# Minibinder design review: the Vitis reverse transcriptase zinc-binding domain-containing protein

Target sequence: MHFNLFFFLLSSILEDRMLWKETTNEIFSVKSLYNVLTSRRVDHFPNSMIWSPCVPTKVSFFAWEAPWGKVLTLDQLKKRGRILANRCFLCCEEEKSIDHILIHCTRARVIWELLFALFRVTWVLPLSVRDTLIGWCGFNLGKKRRKVWKAAPLCLFWTVWKERNRIAFDNEEFSIHRLKNSFVCNLWSWTKLVVNEGLLPLLSFFDWLGAK

Starting binder: MKEVIEKLVKFLRRFAKKYRAYAKKNGSDGSDYFPDISVADVLDESELRELMRLLKQFEKELDNQ

This is the structural model for those sequences.
Amino acid sequence: MHFNLFFFLLSSILEDRMLWKETTNEIFSVKSLYNVLTSRRVDHFPNSMIWSPCVPTKVSFFAWEAPWGKVLTLDQLKKRGRILANRCFLCCEEEKSIDHILIHCTRARVIWELLFALFRVTWVLPLSVRDTLIGWCGFNLGKKRRKVWKAAPLCLFWTVWKERNRIAFDNEEFSIHRLKNSFVCNLWSWTKLVVNEGLLPLLSFFDWLGAK
Amino acid sequence: MKEVIEKLVKFLRRFAKKYRAYAKKNGSDGSDYFPDISVADVLDESELRELMRLLKQFEKELDNQ
């Protein structure tokens, strides 16, 4: 999947610059496409990790956006939004970035620790979303548990992101219990048909994740 | 190729309108950036699938040139 091409097209349309400065269809000329293509996509990108059949399309799409850390908005105004946009809405202690929000934030770390506890594994998180997904393998897990393991970081990314949105846009207070419950319920709900076996109750699901 | 690009541009223009409305509703004038607003926040499942289908078709046609 060509994120840089998608981002180029979307940014140009949102800014209305390509349509404004080039009459008719020239904004998408062969030369413009050639320039995008020749910027080369040499980076190893974890497409099989991201495009999981277990999760909703929007969850995979968010996980596709996150490694790039790029803003998909109009460049008409060089505004950063309000003062609150500079701080992570989850912890209020660090400047926001996608890698902070999803990997380093102390409140996101609680959910990572929950994930590792449920699977009964020890795992070292890299510094970035990109590297986390690249290195995320289900090495010694059985086939079904590996599918859930591969879905877990996508579920975590989306769950943390939605909690951040609730706080940032809906004037809600942070709730660690809501975050934990949302993560586990989403993971269970999205993977239960892949896992098994009819309707595995939530507590049985926890025992199943940690088995062996 | 030209047909796929036209469809993609038409889709993205509809998306841009939704994105600006979403950003305005949430206290942004459309200048807020990722990570503040994701495409996945704005589009529903069917819209995201259509976008992914168009991007895949575009990629396929690029490979044929």
């Amino acid at each position: 999947m060509h994120f840089n091409l998608f981002f180029f097209l979307l940014s140009s349309i949102l800014e209305d610059r390509m349509l404004w400065k080039e009459t008719t269809n020239e904004i998408f000329s062969v030369k413009s496409l050639y320039n995008v293509l020749t910027s080369r996509r040499v980076d190893h990108f974890p497409n099989s990790m991201i495009w999981s059949p277990c999760v909703p399309t929007k969850v995979s799409f968010f996980a596709w956006e996150a490694p790039w850390g790029k803003v998909l908005t109009l460049d008409q105004l060089k505004k950063r939004g309000r003062i609150l946009a500079n701080r992570c809405f989850l912890c209020c202690e660090e400047e926001k970035s996608i890698d902070h929000i999803l990997i380093h934030c102390t409140r996101a770390r609680v959910i990572w620790e929950l994930l590792f506890a449920l699977f009964r594994v020890t795992w070292v998180l890299p510094l970035s979303v990109r590297d986390t997904l690249i290195g995320w393998c289900g090495f010694n897990l059985g086939k079904k548990r590996r599918k859930v393991w591969k879905a877990a970081p996508l579920c975590l990314f989306w769950t943390v992101w939605k909690e951040r949105n609730r706080i940032a846009f809906d004037n809600e207070e942070f709730s660690i219990h809501r975050l934990k419950n949302s993560f586990v319920c989403n993971l269970w709900s999205w993977t239960k048909l892949v896992v098994n076996e009819g309707l595995l109750p939530l507590l049985s699901f926890f025992d199943w994740l940690g088995a062996k | 190729m030209k047909e796929v690009i036209e469809k993609l541009v038409k889709f993205l223009r509809r998306f841009a309108k939704k994105y600006r409305a979403y950003a305005k509703k949430n206290g942004s004038d459309g200048s807020d950036y990722f990570p503040d607003i994701s495409v996945a926040d704005v589009l529903d499942e069917s819209e995201l699938r259509e976008l992914m289908r168009l991007l895949k078709q575009f990629e396929k046609e690029l490979d044929n040139q």

All structures and outcomes here are computed, not measured, and each effect reflects how a prediction rates the modelled interface.

## Step 1: histidine in place of Tyr19, aspartate in place of Ala40

In the binder's first helix, Tyr19 rests on target Leu14 and Leu72 and hydrogen-bonds to the latter's backbone. Ala40, in the binder's loop, lies against target Lys58, Phe62 and Trp158.

Predicted binding is greatly reduced, and the starting design remains the incumbent. No reliable pose emerges, though burying a carboxylate beside two aromatic rings is a plausible cost.

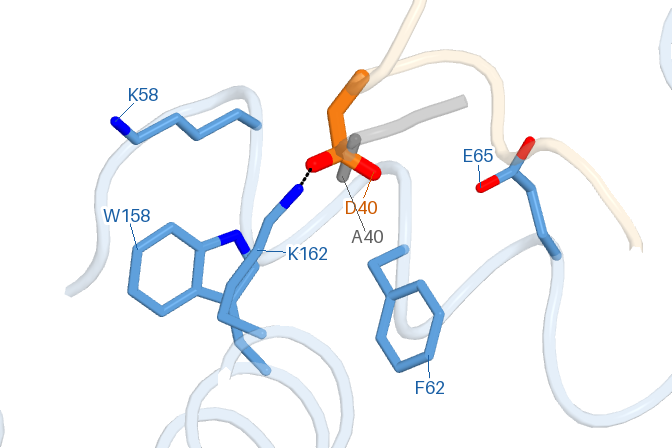
Aspartate in place of Ala40 (old side chain gray, new orange), with target residues including Lys58, Phe62 and Trp158 in blue. These views use one predicted model apiece and draw its polar contacts as dashes; the text goes by what most predictions agree on, which may be fewer bonds.

## Step 2: glycine in place of Val39, methionine in place of Leu55

Binder Val39 touches target Phe6, Phe61, Glu65 and Leu72 from the loop. Leu55, in the binder's second helix, meets target Met1 and Phe6.

The pair is expected to enhance affinity and is carried forward. Gly39 keeps only a backbone hydrogen bond to target Glu65, while Met55 adds target Leu5. A freer loop or methionine's longer reach could be responsible.

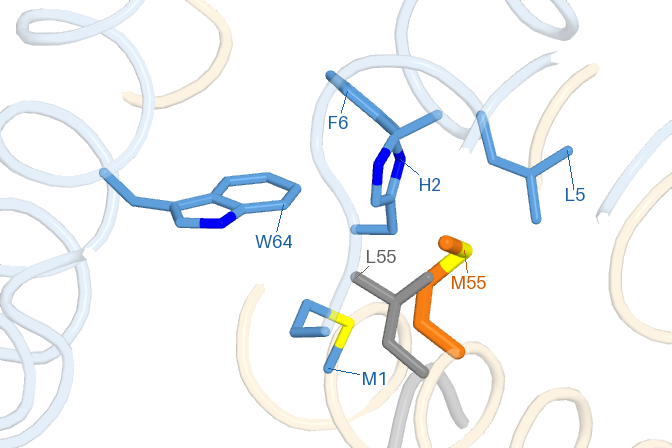
Methionine in place of Leu55, with target Met1, Leu5 and Phe6.

## Step 3: isoleucine in place of Phe34, lysine in place of Gly39

In the binder's loop, Phe34 has no lasting partner, and Gly39 bonds to target Glu65.

Predicted binding is sharply reduced. Although Lys39 forms a salt bridge with that glutamate, the binder moves and its first helix loses contacts with target Ile13 and Phe6. There may be too little room for lysine.

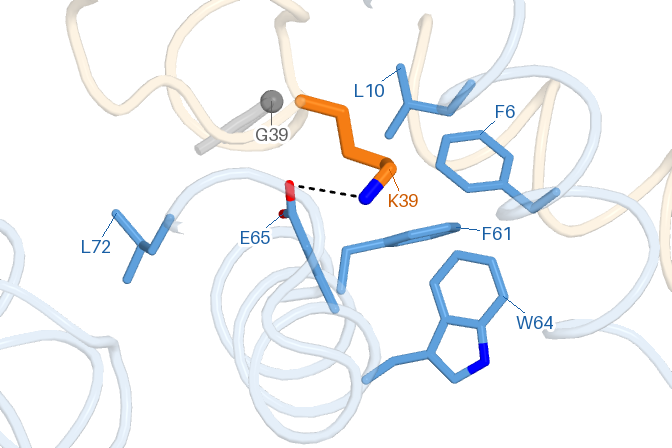
Lysine in place of Gly39, with target Phe61, Glu65 and Leu72.

## Step 4: arginine in place of Tyr19, proline in place of Asn26

Both sites lie in the binder's first helix, Tyr19 against target Leu14 and Leu72, and Asn26 against target Phe169.

These mutations are expected to reduce affinity. The pose changes, and both new residues only graze the target. Arginine probably suits the leucine patch poorly, and proline may distort the helix.

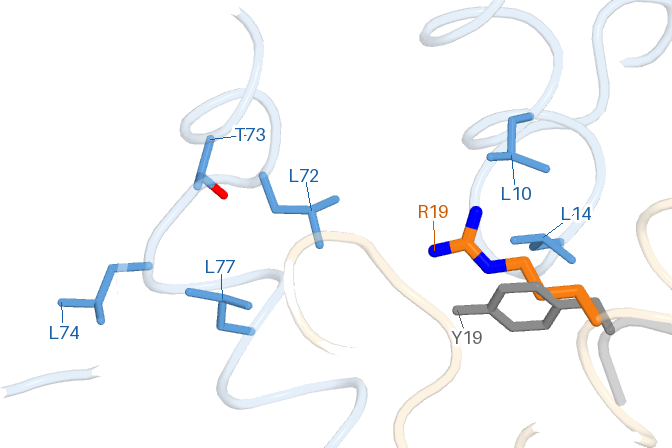
Arginine in place of Tyr19, with target Leu10, Leu14 and Leu72.

## Step 5: leucine in place of Ser28, tyrosine in place of Asp32, phenylalanine in place of Met52

In the binder's loop, Ser28 brushes target Arg80 and Asp32 pairs with target Arg82. Second-helix Met52 touches target Met1 and Trp51.

Predicted binding is essentially unchanged, so the incumbent stays. Leu28 reaches target Leu84 and Phe169, Tyr32 meets target Leu14, and Phe52 adds target Thr57 and Phe61. The extra packing may merely offset the lost salt bridge.

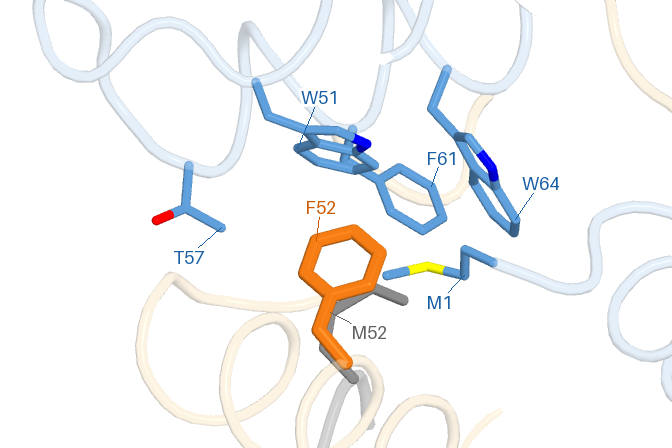
Phenylalanine in place of Met52, with target Trp51, Thr57 and Phe61.

## Step 6: tyrosine in place of Asp41, phenylalanine in place of Met55

The binder's loop residue Asp41 hydrogen-bonds to target Trp161 and Asn165, while its Met55 sits among target Met1, Leu5 and Phe6.

A large reduction in affinity is expected, and the binder cannot be placed reliably. Losing aspartate's hydrogen bonds could matter, as could crowding by either ring.

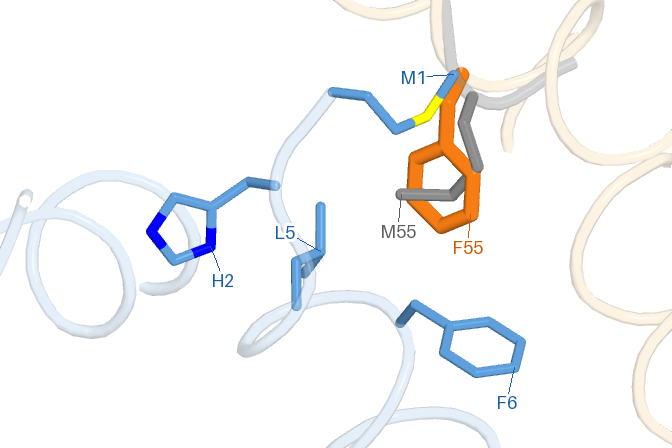
Phenylalanine in place of Met55, overlaid on the incumbent's pose, with target Met1, Leu5 and Phe6.

## Step 7: tyrosine in place of both Asp32 and Pro35, phenylalanine in place of Met52

Binder Asp32 pairs with target Arg82, and nearby Pro35 skims target Lys96 and Arg164. Binder Met52 touches target Met1 and Trp51.

Predicted binding is improved, and all three mutations are kept. In a shifted pose, Tyr32 lies against target Leu72, Arg80 and Arg82, and Phe52 against target Trp51, Thr57 and Phe61. Tyr35 meets target Leu84 and Lys96 and hydrogen-bonds to the backbone of target Ala85. Comparison with step 5 suggests that Tyr35 helps seat the loop, although that variant also carries Leu28.

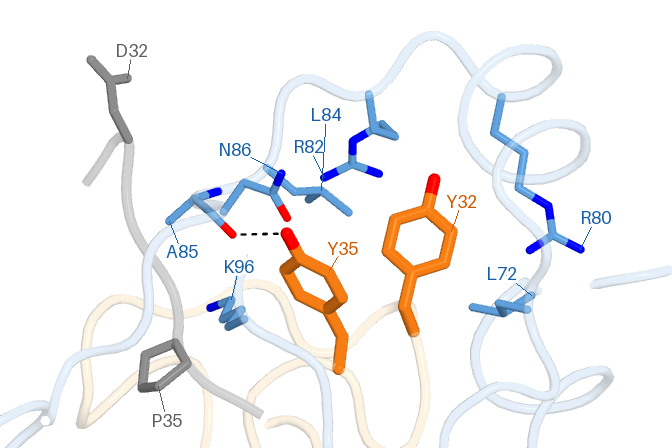
Tyrosine in place of Pro35 and Asp32, with the old binder overlaid on the new pose, near target Arg82, Leu84 and Lys96.

## Step 8: tyrosine in place of Leu51, phenylalanine in place of Leu62

On the binder's second helix, Leu51 contacts target Phe6 and Phe61, and Leu62 contacts target His2 and Tyr34.

The pair is expected to reduce affinity greatly. Tyr51 retains only target Phe6, and the new Phe62 turns to target Leu37. Tyrosine may be too bulky and polar for the site between the phenylalanines.

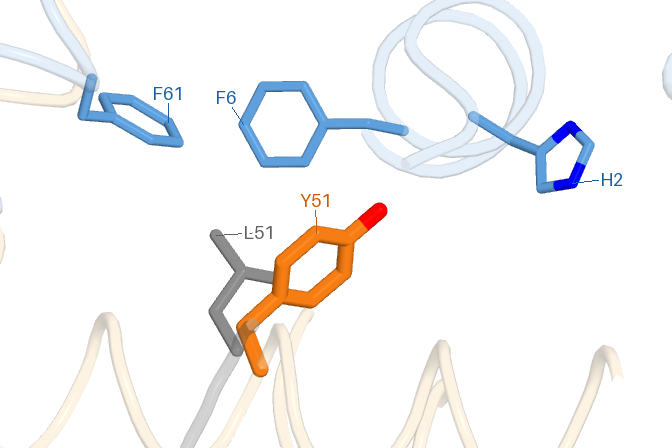
Tyrosine in place of Leu51, with target Phe6 and Phe61.

## Step 9: valine in place of Tyr32, methionine in place of Leu48

Binder Tyr32 covers target Leu72, Arg80 and Arg82. Second-helix Leu48 rests on target Thr57, Lys58 and Phe61.

Predicted binding is heavily reduced. Met48 keeps the same partners, but the binder shifts and Val32 touches only target Phe169. Valine probably cannot replace a broad ring lying against arginines.

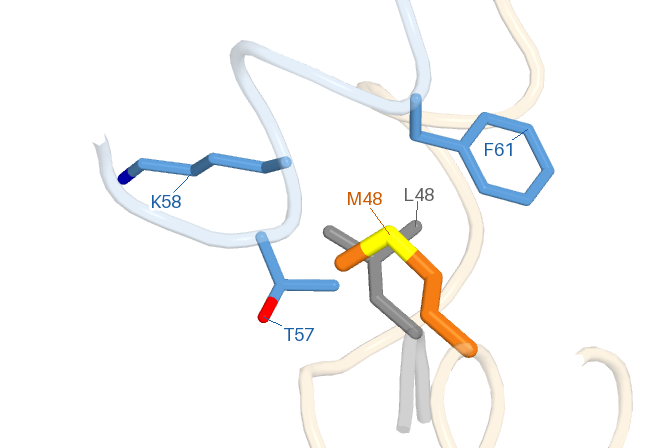
Methionine in place of Leu48, with target Thr57, Lys58 and Phe61.

## Step 10: isoleucine in place of Leu51, arginine in place of Phe52

These binder neighbors face an aromatic patch: Leu51 touches target Phe6 and Phe61, and Phe52 touches target Trp51, Thr57 and Phe61.

Expected affinity is much reduced. Ile51 keeps both partners, Arg52 holds only target Trp51, and binder Tyr33 loses hydrophobic contacts. A charge likely fits this patch badly, though isoleucine's branching may contribute.

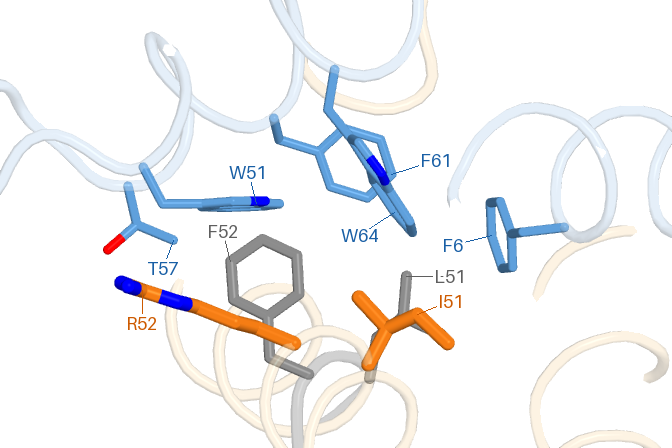
Arginine in place of Phe52 and isoleucine in place of Leu51, with target Phe6, Trp51 and Phe61.

## Step 11: arginine in place of Ala16, alanine in place of Gly30

The binder's first-helix Ala16 contacts target Ile13 and Leu14, and its loop residue Gly30 just reaches that leucine.

Predicted binding is about the same, and neither mutation is kept. Both positions retain their partners, perhaps because arginine's hydrocarbon stem supplies the packing while its charge stays in water.

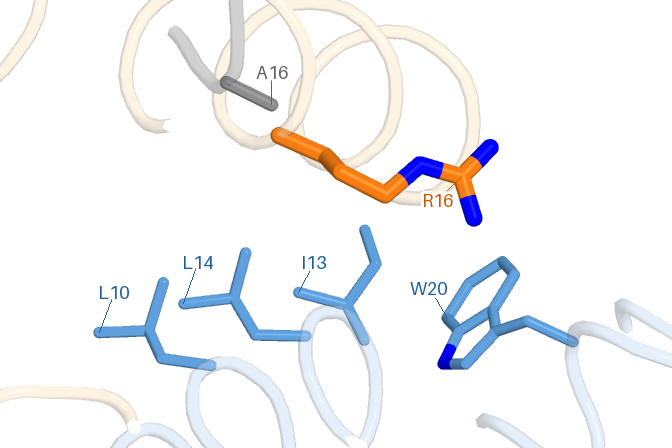
Arginine in place of Ala16, with target Ile13 and Leu14.

## Step 12: leucine in place of Ser28, tyrosine in place of Phe34

In the incumbent's loop, Ser28 has no stable contact, while Phe34 now nestles among target Phe62, Glu65, Ala66, Gly69, Ile98 and Trp161.

The mutations are expected to enhance affinity, and both join the incumbent. Leu28 finds target Phe169, and binder Tyr34 moves to target Leu72. Binder Asp29 gains target Arg80, and Tyr33 gains target Lys70. Because position 34 gives up packing, the benefit may come from leucine's hydrophobic contact or from the loop resettling.

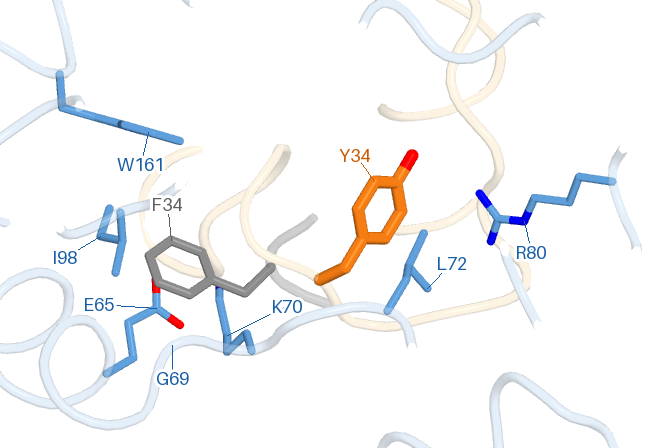
Tyrosine in place of Phe34, with target Glu65, Leu72 and Trp161.

## Step 13: aspartate in place of Glu6, arginine in place of Glu59

The binder's first-helix Glu6 sits near the like-charged target Glu22. Its second-helix Glu59 touches target Met1, His2 and Tyr34, hydrogen-bonding to the histidine's backbone.

Predicted binding is strongly reduced. Asp6 has no persistent contact, while Arg59 loses the hydrogen bond and approaches target Arg40. The missing bond and charge repulsion are likely causes.

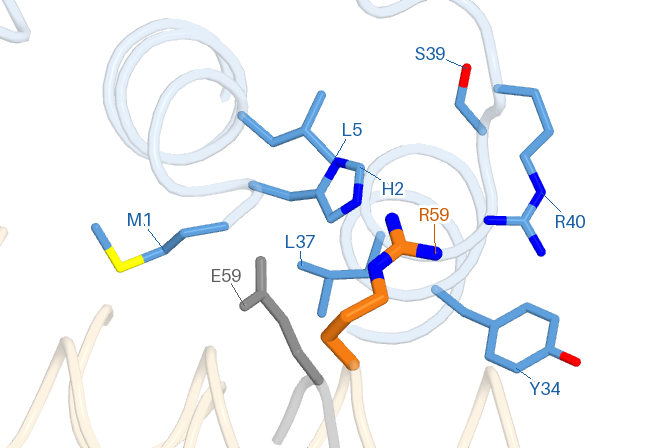
Arginine in place of Glu59, with target His2 and Arg40.

## Step 14: leucine in place of Glu45, valine in place of Leu51

Early in the binder's second helix, Glu45 hydrogen-bonds to the backbone of target Thr57 and Lys58 and to the threonine's hydroxyl. Binder Leu51 meets target Phe6 and Phe61.

This step is expected to reduce affinity sharply. The pose moves, Leu45 merely touches target Thr57, and Val51 keeps its partners. Leucine's inability to accept those hydrogen bonds probably matters, and valine may pack less snugly.

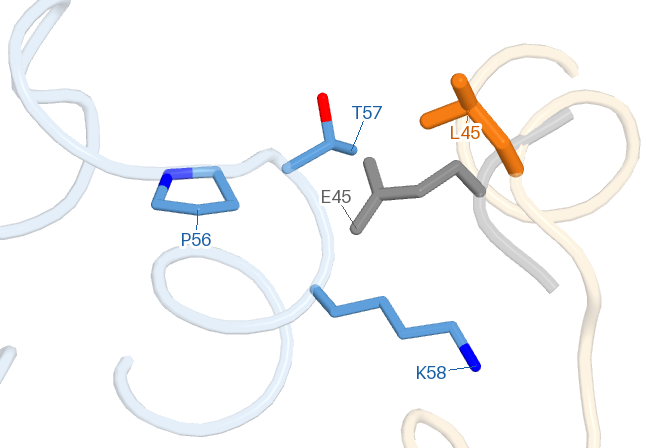
Leucine in place of Glu45, with target Pro56, Thr57 and Lys58.

## Step 15: phenylalanine in place of Leu28, alanine in place of Arg49

Binder Leu28 leans on target Phe169, and second-helix Arg49 hydrogen-bonds to target Thr57.

Predicted binding is greatly reduced. The new Phe28 keeps its partner, but Ala49 falls out of contact and binder Asp29 loses its salt bridge to target Arg80. Either polar loss could explain the result.

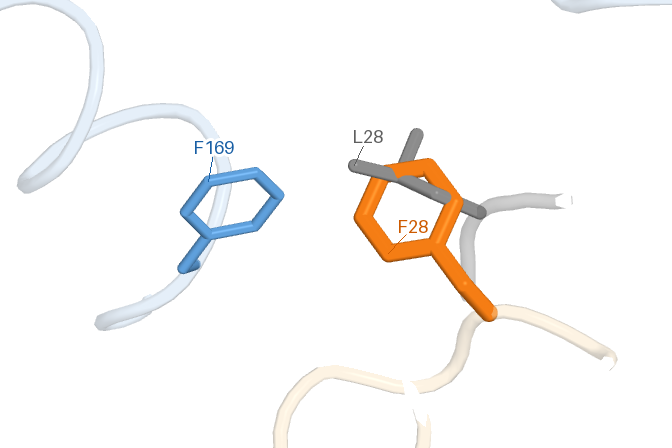
Phenylalanine in place of Leu28, with target Phe169.

## Step 16: valine in place of Ala40, leucine in place of Phe58, aspartate in place of Glu59

Binder Ala40 abuts target Lys58 and Trp158. On the second helix, Phe58 touches target Leu5 and Val30, and Glu59 touches target Met1, His2 and Tyr34.

Together they are expected to reduce affinity substantially. Val40 adds target Phe61 and Phe62, Leu58 loses target Val30, and Asp59 hydrogen-bonds to target Met1 and His2 without glutamate's packing. The shorter helix residues may cover too little, or valine may crowd its site.

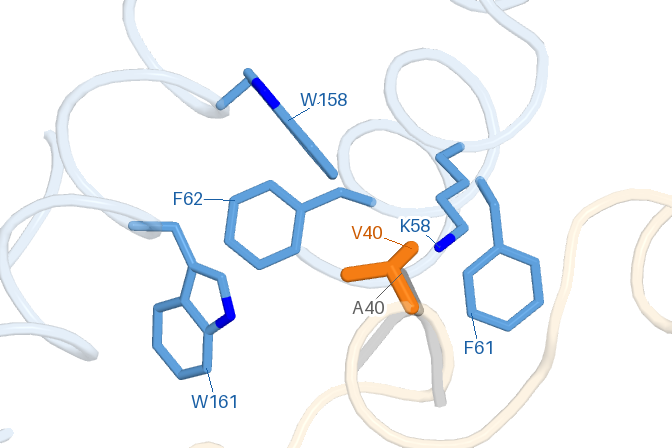
Valine in place of Ala40, with target Lys58, Phe61, Phe62 and Trp158.

## Step 17: glutamate in place of Phe15, leucine in place of Ala40

The binder's first-helix Phe15 rests on target Phe6 and Leu10, and its Ala40 on target Lys58 and Trp158.

Predicted binding is severely reduced. With no dependable pose, the reasons are conjecture: a charge on a hydrophobic surface, excess bulk at position 40, or both.

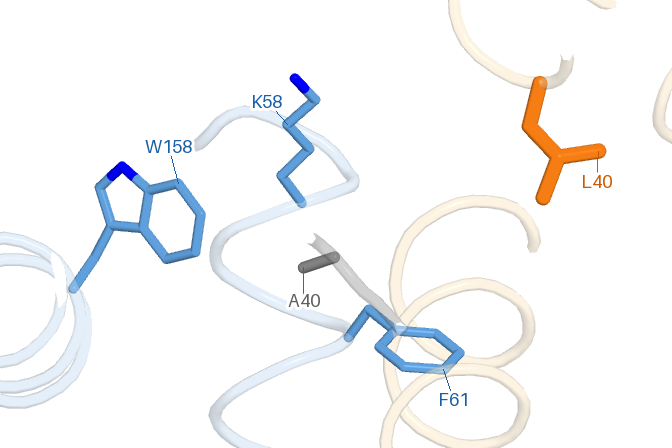
Leucine in place of Ala40, overlaid on the incumbent's pose, with target Lys58, Phe61 and Trp158.

## Step 18: isoleucine in place of Leu28, phenylalanine in place of Leu62

Binder Leu28 contacts target Phe169. Leu62, near the binder's end, contacts target Lys31 and Tyr34.

Predicted binding is effectively unchanged, and the incumbent stands. Ile28 keeps its partner, and binder Phe62 meets target Tyr34 and Leu37. This apparent tolerance for phenylalanine points to Tyr51 as the likelier problem in step 8, though the backgrounds differ.

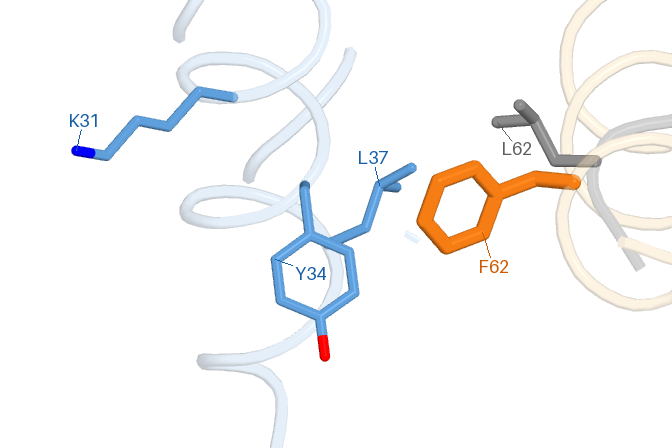
Phenylalanine in place of Leu62, with target Lys31, Tyr34 and Leu37.

## The final design and what the predictions favor

The best design comes from step 12: MKEVIEKLVKFLRRFAKKYRAYAKKNGLDGSYYYYDISGADVLDESELRELFRLMKQFEKELDNQ

It carries Leu28, Tyr32, Tyr34, Tyr35, Gly39, Phe52 and Met55, and its predicted binding is greatly improved over the start, with a confidently modelled interface.

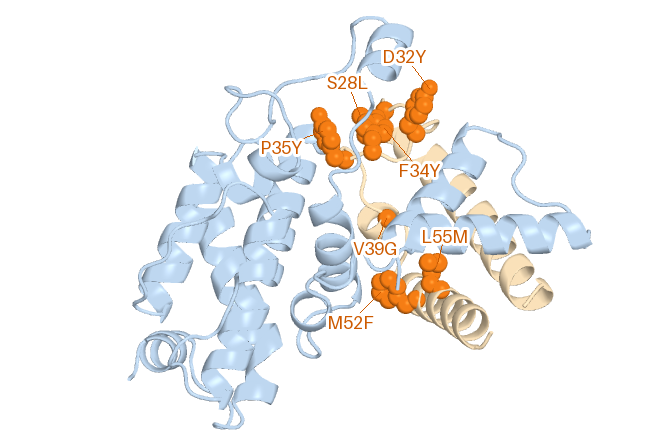
The final complex, with the target pale blue, the binder pale orange and side chains that differ from the start as orange spheres.

Every step combines mutations, so preferences at single positions are inferences. The predictions favor hydrophobic helix faces: binder Phe15 and Tyr19 over target Phe6, Leu10 and Leu14, and binder Leu48, Leu51, Phe52, Met55 and Phe58 over target Met1, Leu5, Phe6, Trp51 and Phe61.

In the binder's loop, they favor an aliphatic residue at 28 against target Phe169, tyrosines at 32, 34 and 35 around target Leu72, Arg80 and Lys96, and very small residues at 39 and 40. They also favor keeping the binder's polar anchors: Asp41 for target Trp161 and Asn165, Glu45 and Arg49 for target Thr57, and Glu59 for the backbone of target His2.

The predictions argue against removing those anchors, enlarging binder positions 39 or 40, reshaping Leu51, putting charges at 15, 19 or 52, and bringing a positive charge near target Arg40.